Q: The target is a nucleotidyltransferase-like protein from Actinomycetes.

Its sequence is: MFHLAGIPSYLLVAELALNQVLRGQLPRPRFPRALRDAAPPIWRDKAELTLRYARSAYAARGQVAEVAGALATAGMQAAHAVLAARGEWVTNEKRLLHRAGLRELDEIIAGRRPEPETLDRMLSHAQELLLRSAD

The starting minibinder is: GSLTLEEIRNNPALLQFALIIAQIREFAGSTDKGKKLAEAVAKEFFEDNPISEDLREKILSFIEEYFSQ

Predicted starting complex, target first:
């Protein structure tokens, strides 16, 4: 729900700014120090919650597709943490996992089976891969 | 008053700032953590950009409102 005291106007301004950056009319801002410091743990916390929920909600029931989806989501969240720690803006997500050095996630997903024990091991492997310290 | 579209549209630094605040709201949410991060970024912006006290108050008031949804 978008409303109140200039909120719609601010969203329009943010879209204008993004458009100008993408067209090369507005340079990317310097990456703020506060963001470099605070964004990585926020993103890693999101990734941890995603993996934790998938373990209890999906892996225990052998729900392969939902676990694979959660792994992809957590991978992107962790990749955002990595880039934020480097002070790098994400301009599109097509190469995000590559830029973050997290393509090993592909191998984890490739080993999927509709077996609770296998899905649980996959989530543990992802936790190790994704929740270690950012570069 | 509130920040106006006209005040922001013609100020490249404010446009860049607006983009950053929107991104914070997107990933950190309308939460106390997100608001505190936005305020910290705003303080850094004030240090880097000479702006009027009136505009600073408008920005801080906006952050309070934007992260209280």
């Amino acid at each position: 729900m978008f409303h109140l005291a200039g909120i719609p106007s601010y969203l329009l301004v943010a879209e204008l700014a993004l458009n100008q950056v993408l067209r090369g009319q507005l340079p990317r801002p310097r990456f703020p120090r506060a963001l470099r410091d605070a964004a990585p743990p926020i993103w890693r916390d999101k990734a941890e919650l995603t993996l934790r929920y998938a373990r209890s909600a999906y892996a225990a029931r052998g729900q392969v597709a939902e676990v694979a989806g959660a792994l992809a989501t957590a991978g992107m969240q962790a990749a955002h943490a990595v880039l934020a720690a480097r002070g790098e803006w994400v301009t599109n997500e097509k190469r995000l996992l590559h830029r973050a050095g997290l393509r090993e996630l592909d191998e984890i997903i490739a080993g999927r089976r509709p077996e609770p024990e296998t899905l649980d091991r996959m989530l543990s492997h992802a936790q190790e891969l994704l929740l270690r310290s950012a570069d | 008053g509130s920040l106006t579209l006209e005040e922001i549209r013609n100020n490249p630094a404010l446009l860049q700032f607006a983009l950053i605040i929107a991104q914070i709201r997107e990933f950190a949410g309308s939460t106390d953590k997100g608001k505190k991060l936005a305020e910290a970024v705003a303080k850094e912006f004030f240090e880097d950009n000479p702006i009027s006290e009136d505009l600073r108050e408008k920005i801080l008031s906006f952050i309070e409102e934007y992260f209280s949804q």

A: Every effect comes from comparing predicted interfaces, so structures and outcomes are computed, not measured.

Q: The first trial changes binder leucine 5 to asparagine, leucine 19 to isoleucine and phenylalanine 27 to asparagine. The leucines touch target Val13 and Ala17 respectively; the ring meets target Leu35, Ala39, Ile42 and Trp43. How does the variant fare against the start, our reference?

A: Far worse in the prediction, with no reliable pose. Polar asparagines probably suit these hydrophobic surfaces poorly.

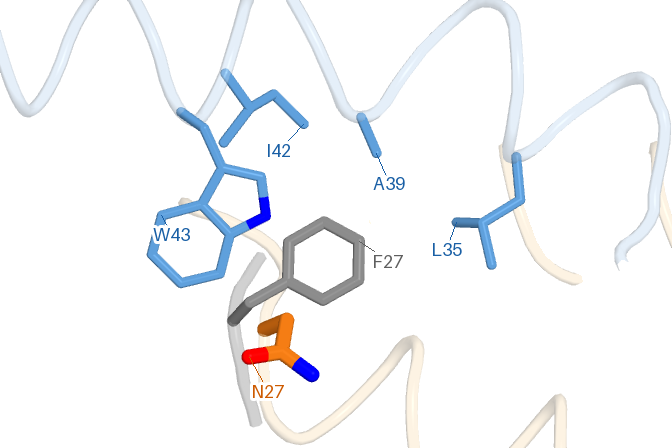
Phenylalanine 27 to asparagine, old side chain gray and new orange, with target Leu35, Ala39, Ile42 and Trp43 in blue. In every panel, a dashed line is a polar contact in that particular model; a bond that most other predictions lack is treated as absent in the text.

Q: Are isoleucine 20 to phenylalanine and lysine 33 to isoleucine bad news? The original isoleucine touches target Pro29, Pro32 and Trp89; the lysine, target Ile42.

A: Yes, predicted binding suffers greatly. Both keep their partners and position 33 adds target Trp43 and Lys46, but the binder shifts and its Gln16 loses packing, perhaps displaced by the added bulk.

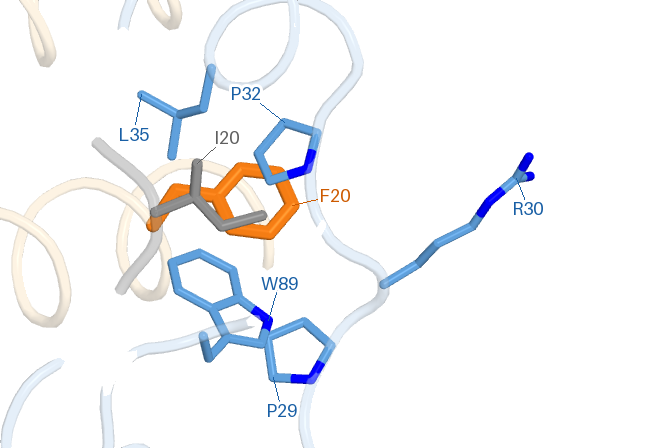
Isoleucine 20 to phenylalanine, with target Pro29, Pro32 and Trp89.

Q: Are glutamine 23 to arginine, phenylalanine 27 to tyrosine and glutamate 65 to leucine harmful or helpful? The glutamine grazes target Trp89, the ring occupies the target's Trp43 patch, and the glutamate has no steady partner.

A: Very harmful, the prediction suggests. No dependable pose emerges to show why.

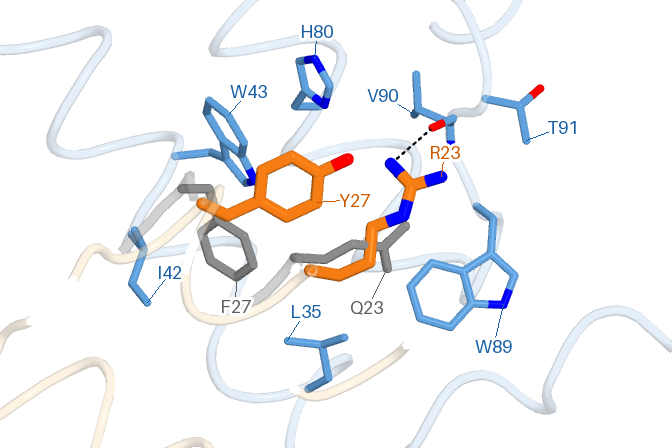
Phenylalanine 27 to tyrosine and glutamine 23 to arginine, with target Trp43 and Trp89.

Q: Should leucine 15 to serine, glutamate 65 to aspartate and tyrosine 66 to arginine enter affinity maturation? The leucine touches target Leu16 and Ala17; the tyrosine, target Tyr10.

A: No; they seem to undermine predicted binding. Serine trades target Leu16 for a hydrogen bond to Gln20, possibly a poor exchange, and binder Glu44 loses its salt bridge to target Arg33.

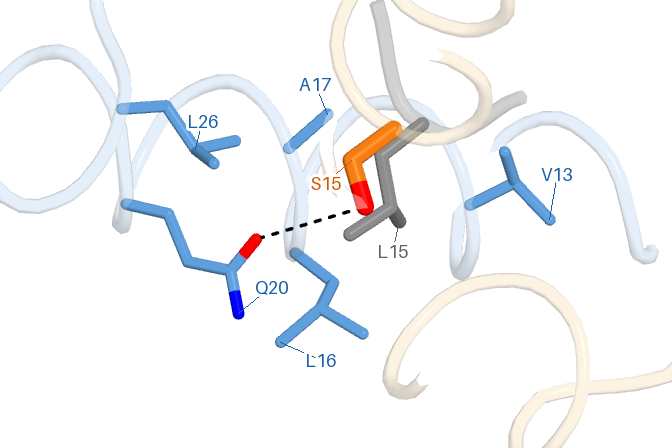
Leucine 15 to serine, with target Leu16, Ala17 and Gln20.

Q: How do isoleucine 8 to threonine, isoleucine 20 to valine and phenylalanine 27 to tyrosine fare? The originals meet the target at Val13, around Pro29 and around Trp43, respectively.

A: They are predicted to fare worse. Tyrosine loses target Ile42, while the smaller residues keep their partners but may bury less hydrophobic surface.

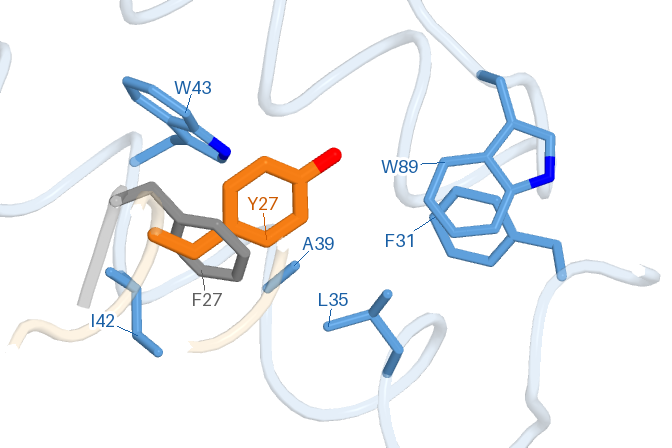
Phenylalanine 27 to tyrosine, with target Leu35, Ile42 and Trp43.

Q: Are phenylalanine 27 to aspartate, in that Trp43 patch, and glutamate 44 to serine bad news? The glutamate rests against target Pro32, pairs with Arg33 and hydrogen-bonds to the backbone of Arg33 and Ala34.

A: Yes, modelled binding suffers badly, leaving no credible pose. Burying a charge and shortening a hydrogen-bonding side chain could both contribute.

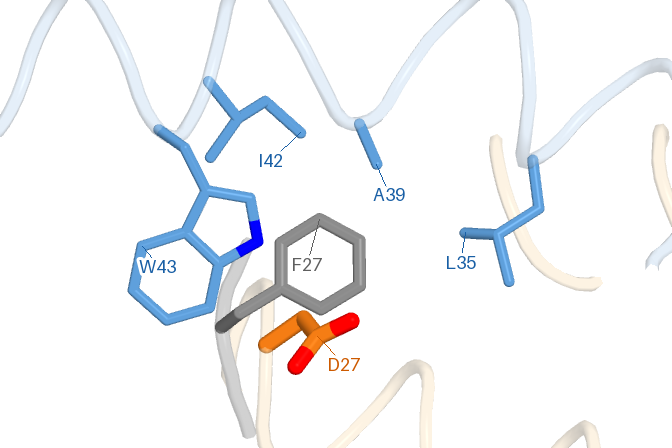
Phenylalanine 27 to aspartate, with target Ile42 and Trp43.

Q: Do isoleucine 8 to tyrosine, isoleucine 24 to tyrosine and leucine 37 to tyrosine harm or help? On the target, the first touches Val13, the second Leu35, and the third Ala34, Leu35 and Ala38.

A: They apparently do great harm to predicted binding. The pose is uncertain, but three large rings may crowd the interface.

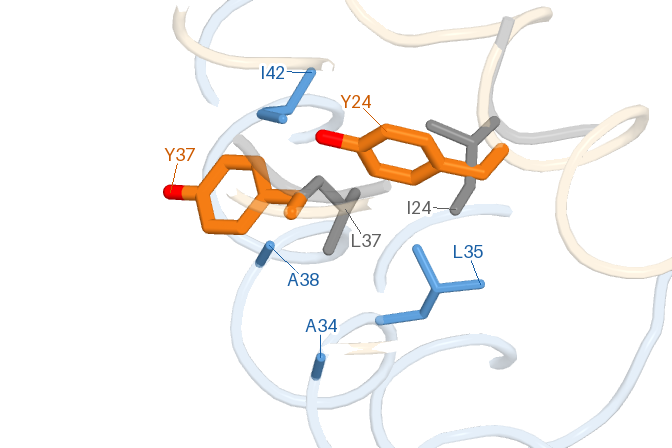
Leucine 37 to tyrosine and isoleucine 24 to tyrosine, with target Ala34, Leu35 and Ala38.

Q: Should alanine 18 to glutamine and glutamate 44 to alanine go forward? The original alanine brushes target Val13, and the glutamate holds target Arg33 and Ala34.

A: No; computed binding falls sharply, without a trustworthy pose. Losing the glutamate's hydrogen bonds is a plausible cause.

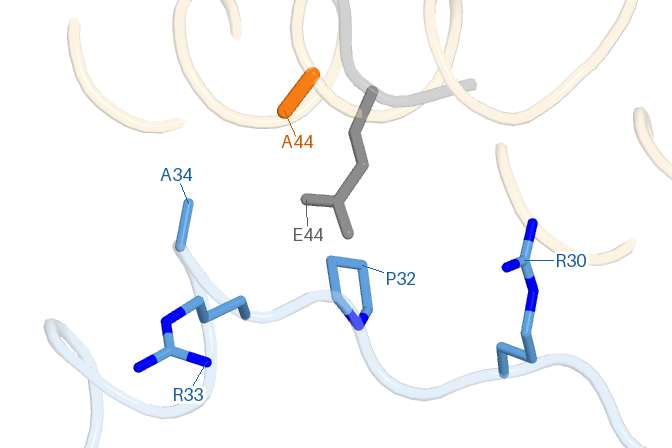
Glutamate 44 to alanine, with target Arg33 and Ala34.

Q: How do leucine 15 to phenylalanine and glutamine 16 to leucine compare with the reference? The original leucine touches target Leu16 and Ala17; the glutamine meets target Leu26 and Pro29 and hydrogen-bonds to Pro27's backbone.

A: They are predicted to fare about equally, so the reference stays. In a shifted pose, phenylalanine meets target Val13 and Ala17, and leucine meets target Ala17, Val21 and Pro29. New packing may offset lost polar contacts.

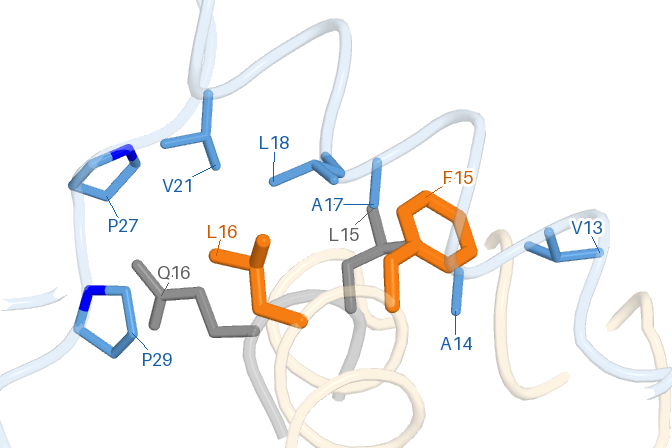
Glutamine 16 to leucine and leucine 15 to phenylalanine, with target Val13, Ala17, Val21 and Pro29.

Q: Are glutamine 23 to glycine and phenylalanine 27 to leucine bad news? The glutamine skims target Trp89; the ring covers target Leu35, Ala39, Ile42 and Trp43.

A: No, good news: predicted binding rises, and this becomes the reference. Leucine keeps all those ring contacts except Leu35, and binder Glu44 switches its salt bridge to target Arg30. Smaller residues may let the binder settle better, though neither earns credit alone.

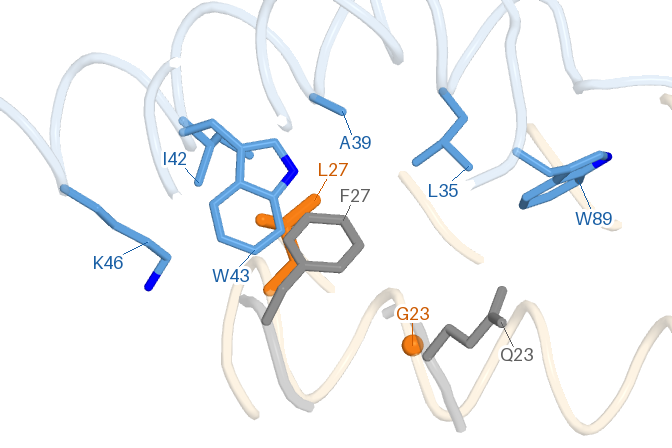
Phenylalanine 27 to leucine and glutamine 23 to glycine, with target Ile42, Trp43 and Trp89.

Q: Are leucine 27 to asparagine and glutamate 44 to aspartate harmful or helpful? The leucine sits against target Ala39, Ile42 and Trp43; the glutamate links target Arg30, Arg33 and Ala34.

A: Very harmful, by prediction, with no settled pose. Asparagine sacrifices hydrophobic packing, and aspartate keeps the charge but may lack the reach.

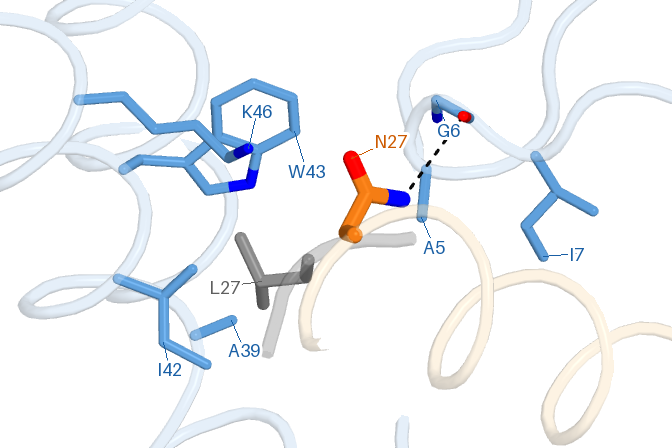
Leucine 27 to asparagine, with target Ala39, Ile42 and Trp43.

Q: Should glutamate 44 to tyrosine and phenylalanine 62 to tyrosine enter maturation? The glutamate holds that same polar site, and the phenylalanine touches target Ala5.

A: No; they seem to undermine predicted binding severely. Placement is unreliable, but tyrosine probably cannot replace the carboxylate's bonds.

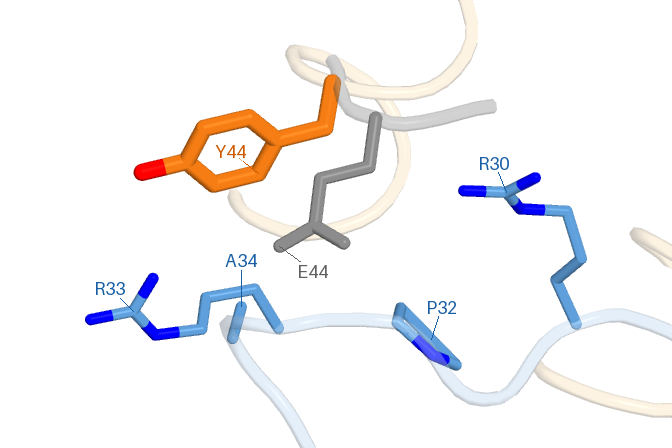
Glutamate 44 to tyrosine, with target Arg30, Arg33 and Ala34.

Q: How do glutamine 16 to glutamate, glutamate 44 to asparagine and phenylalanine 62 to leucine fare? Their target partners include Pro27's backbone, Arg30 and Ala5, respectively.

A: Far worse, as modelled, with no convincing pose. Position 16 loses a hydrogen-bond donor and position 44 its charge; either could matter.

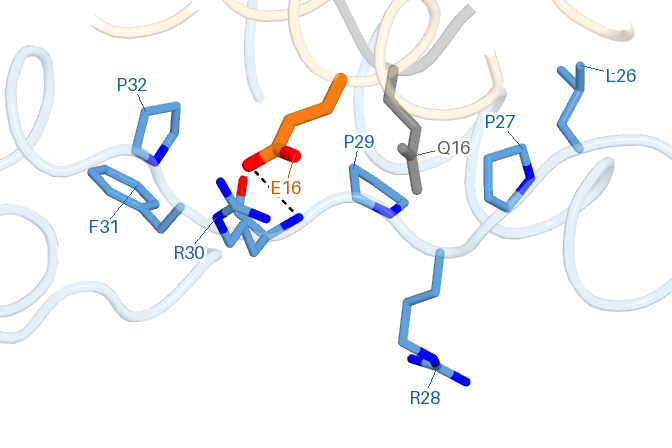
Glutamine 16 to glutamate, with target Leu26, Pro27 and Pro29.

Q: Are arginine 9 to glutamate, glutamate 44 to leucine and glutamate 65 to lysine bad news? Only position 44 has steady partners, around target Arg30 and Arg33.

A: Yes, expected binding drops steeply and the pose is unresolved. Leucine's side chain cannot hydrogen-bond, which likely contributes.

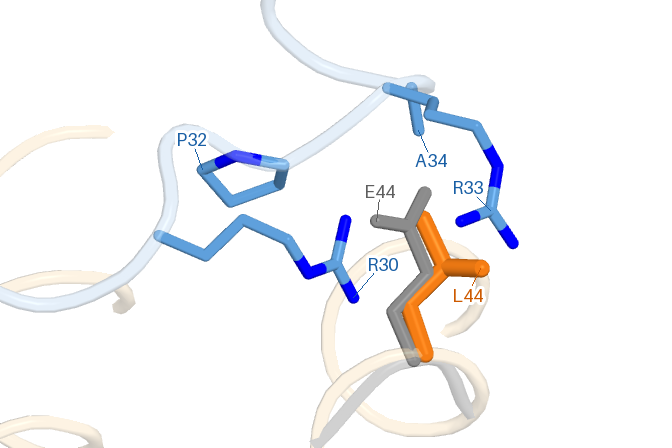
Glutamate 44 to leucine, laid onto the earlier design's pose, with target Arg30 and Arg33.

Q: Do leucine 27 to isoleucine, glutamate 47 to glutamine and phenylalanine 62 to leucine harm or help? The originals respectively occupy the target's Trp43 patch, pair with its Arg33 and touch its Ala5.

A: Neither, apparently: predicted binding is similar, and the reference stays. Isoleucine retains target Ile42 and Trp43, while the other two lose their contacts, suggesting those are dispensable.

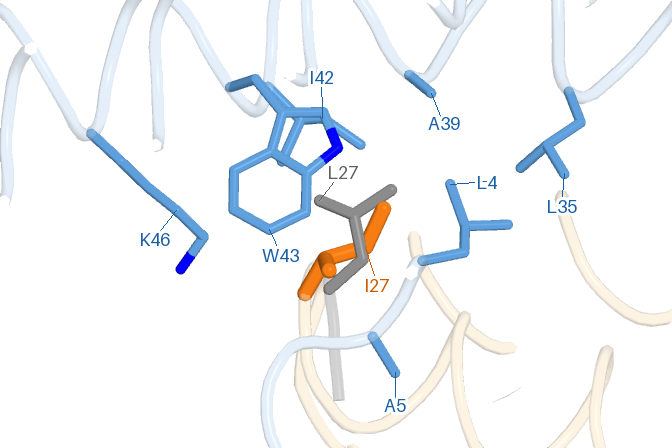
Leucine 27 to isoleucine, with target Ile42, Trp43 and Lys46.

Q: Should glycine 1 to threonine, alanine 18 to leucine and leucine 19 to arginine go forward? None of the originals steadily touches the target in the reference.

A: Yes; they seem to boost predicted binding, giving a new reference. Arginine grazes target Leu26, and a shift brings binder Pro12 against target Pro27. These modest contacts do not clearly explain the gain.

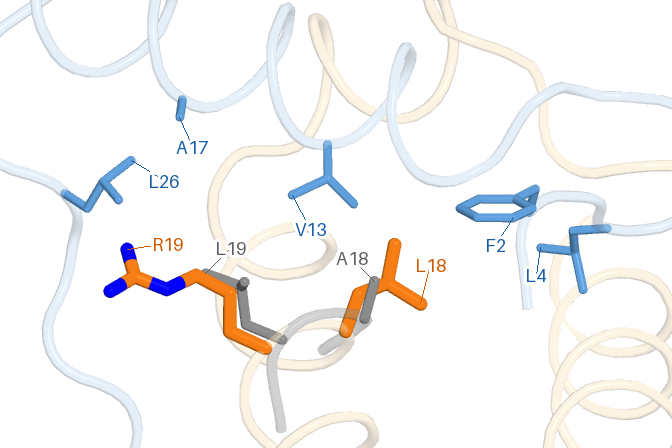
Leucine 19 to arginine and alanine 18 to leucine, with target Val13, Ala17 and Leu26.

Q: How do serine 2 to proline, leucine 3 to isoleucine and leucine 37 to glutamine fare? Only position 37 has steady contacts, with target Ala34, Leu35 and Ala38.

A: Far worse in the prediction, without a dependable pose. Glutamine is probably too polar for that helix face, although the loop substitutions may contribute.

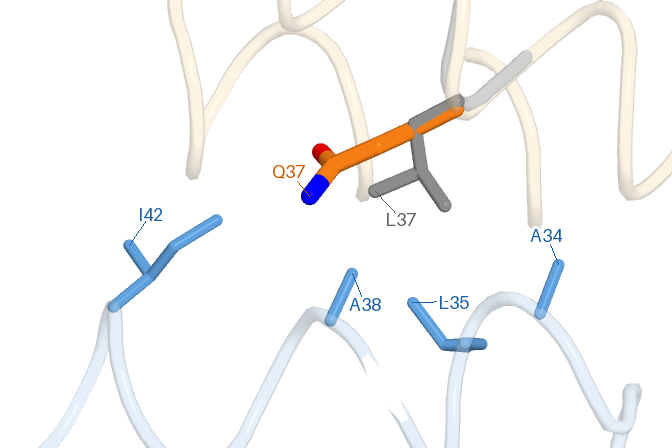
Leucine 37 to glutamine, laid onto the earlier design's pose, with target Ala34, Leu35 and Ala38.

Q: Are leucine 3 to tryptophan, arginine 25 to tyrosine and glutamine 69 to glutamate bad news? All three originals lack steady target partners.

A: Yes, predicted binding suffers. Tryptophan brushes target Tyr10, while binder Pro12 and Leu15 leave target Pro27 and Leu26, a shift that may account for the decline.

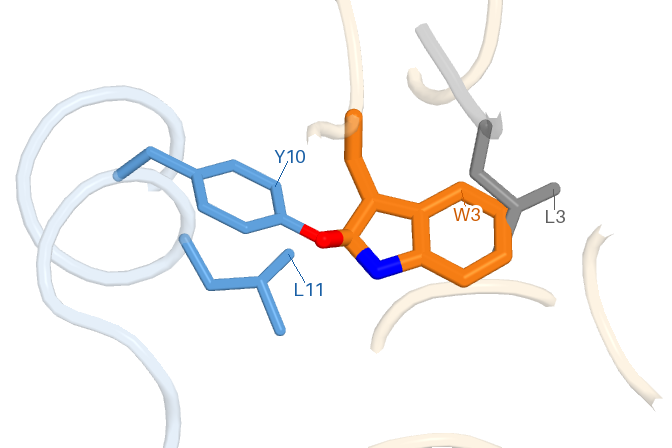
Leucine 3 to tryptophan, with target Tyr10 and Leu11.

Q: Are leucine 3 to lysine, leucine 27 to phenylalanine and phenylalanine 62 to tyrosine harmful or helpful? Only position 27 now has steady contacts, around target Trp43.

A: Very harmful, the prediction suggests. The restored ring regains target Leu35 and tyrosine reaches target Leu11, but binder Pro12 and Leu15 again lose their partners. The larger ring may favor a poorer pose, though its effect is not isolated.

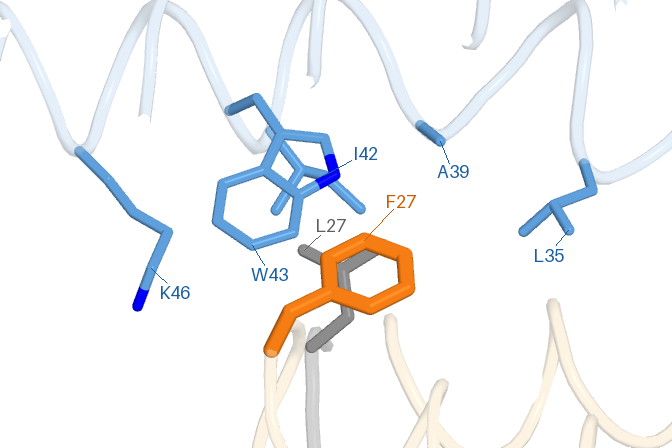
Leucine 27 to phenylalanine, with target Leu35, Ile42 and Trp43.

Q: Which design is best overall?

A: The one carrying glycine 1 to threonine, alanine 18 to leucine, leucine 19 to arginine, glutamine 23 to glycine and phenylalanine 27 to leucine. It is predicted to bind far better than the start, with a confidently modelled interface.

Its sequence is: TSLTLEEIRNNPALLQFLRIIAGIRELAGSTDKGKKLAEAVAKEFFEDNPISEDLREKILSFIEEYFSQ

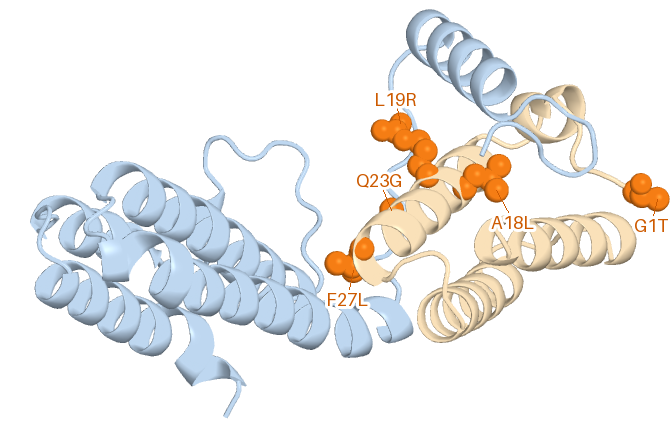
The final complex, target pale blue and binder pale orange, with side chains that differ from the start as orange spheres.

Q: What does this target want from a binder?

A: The predictions favor medium-sized aliphatic side chains: leucine or isoleucine at binder position 27 against target Ile42 and Trp43, leucine at 37 against target Ala34, Leu35 and Ala38, and isoleucine at 20 against target Pro29 and Trp89. They favor glutamate at 44, joining target Arg30 to the backbone of Arg33 and Ala34. Binder Pro12, Leu15 and Gln16 cover the target loop around Pro27, and binder Asp48 also pairs with target Arg30.

They disfavor polar residues at 27 or 37, rings at 20 or 37, and every replacement tried at 44. Because the substitutions come in groups, each of these preferences remains an inference.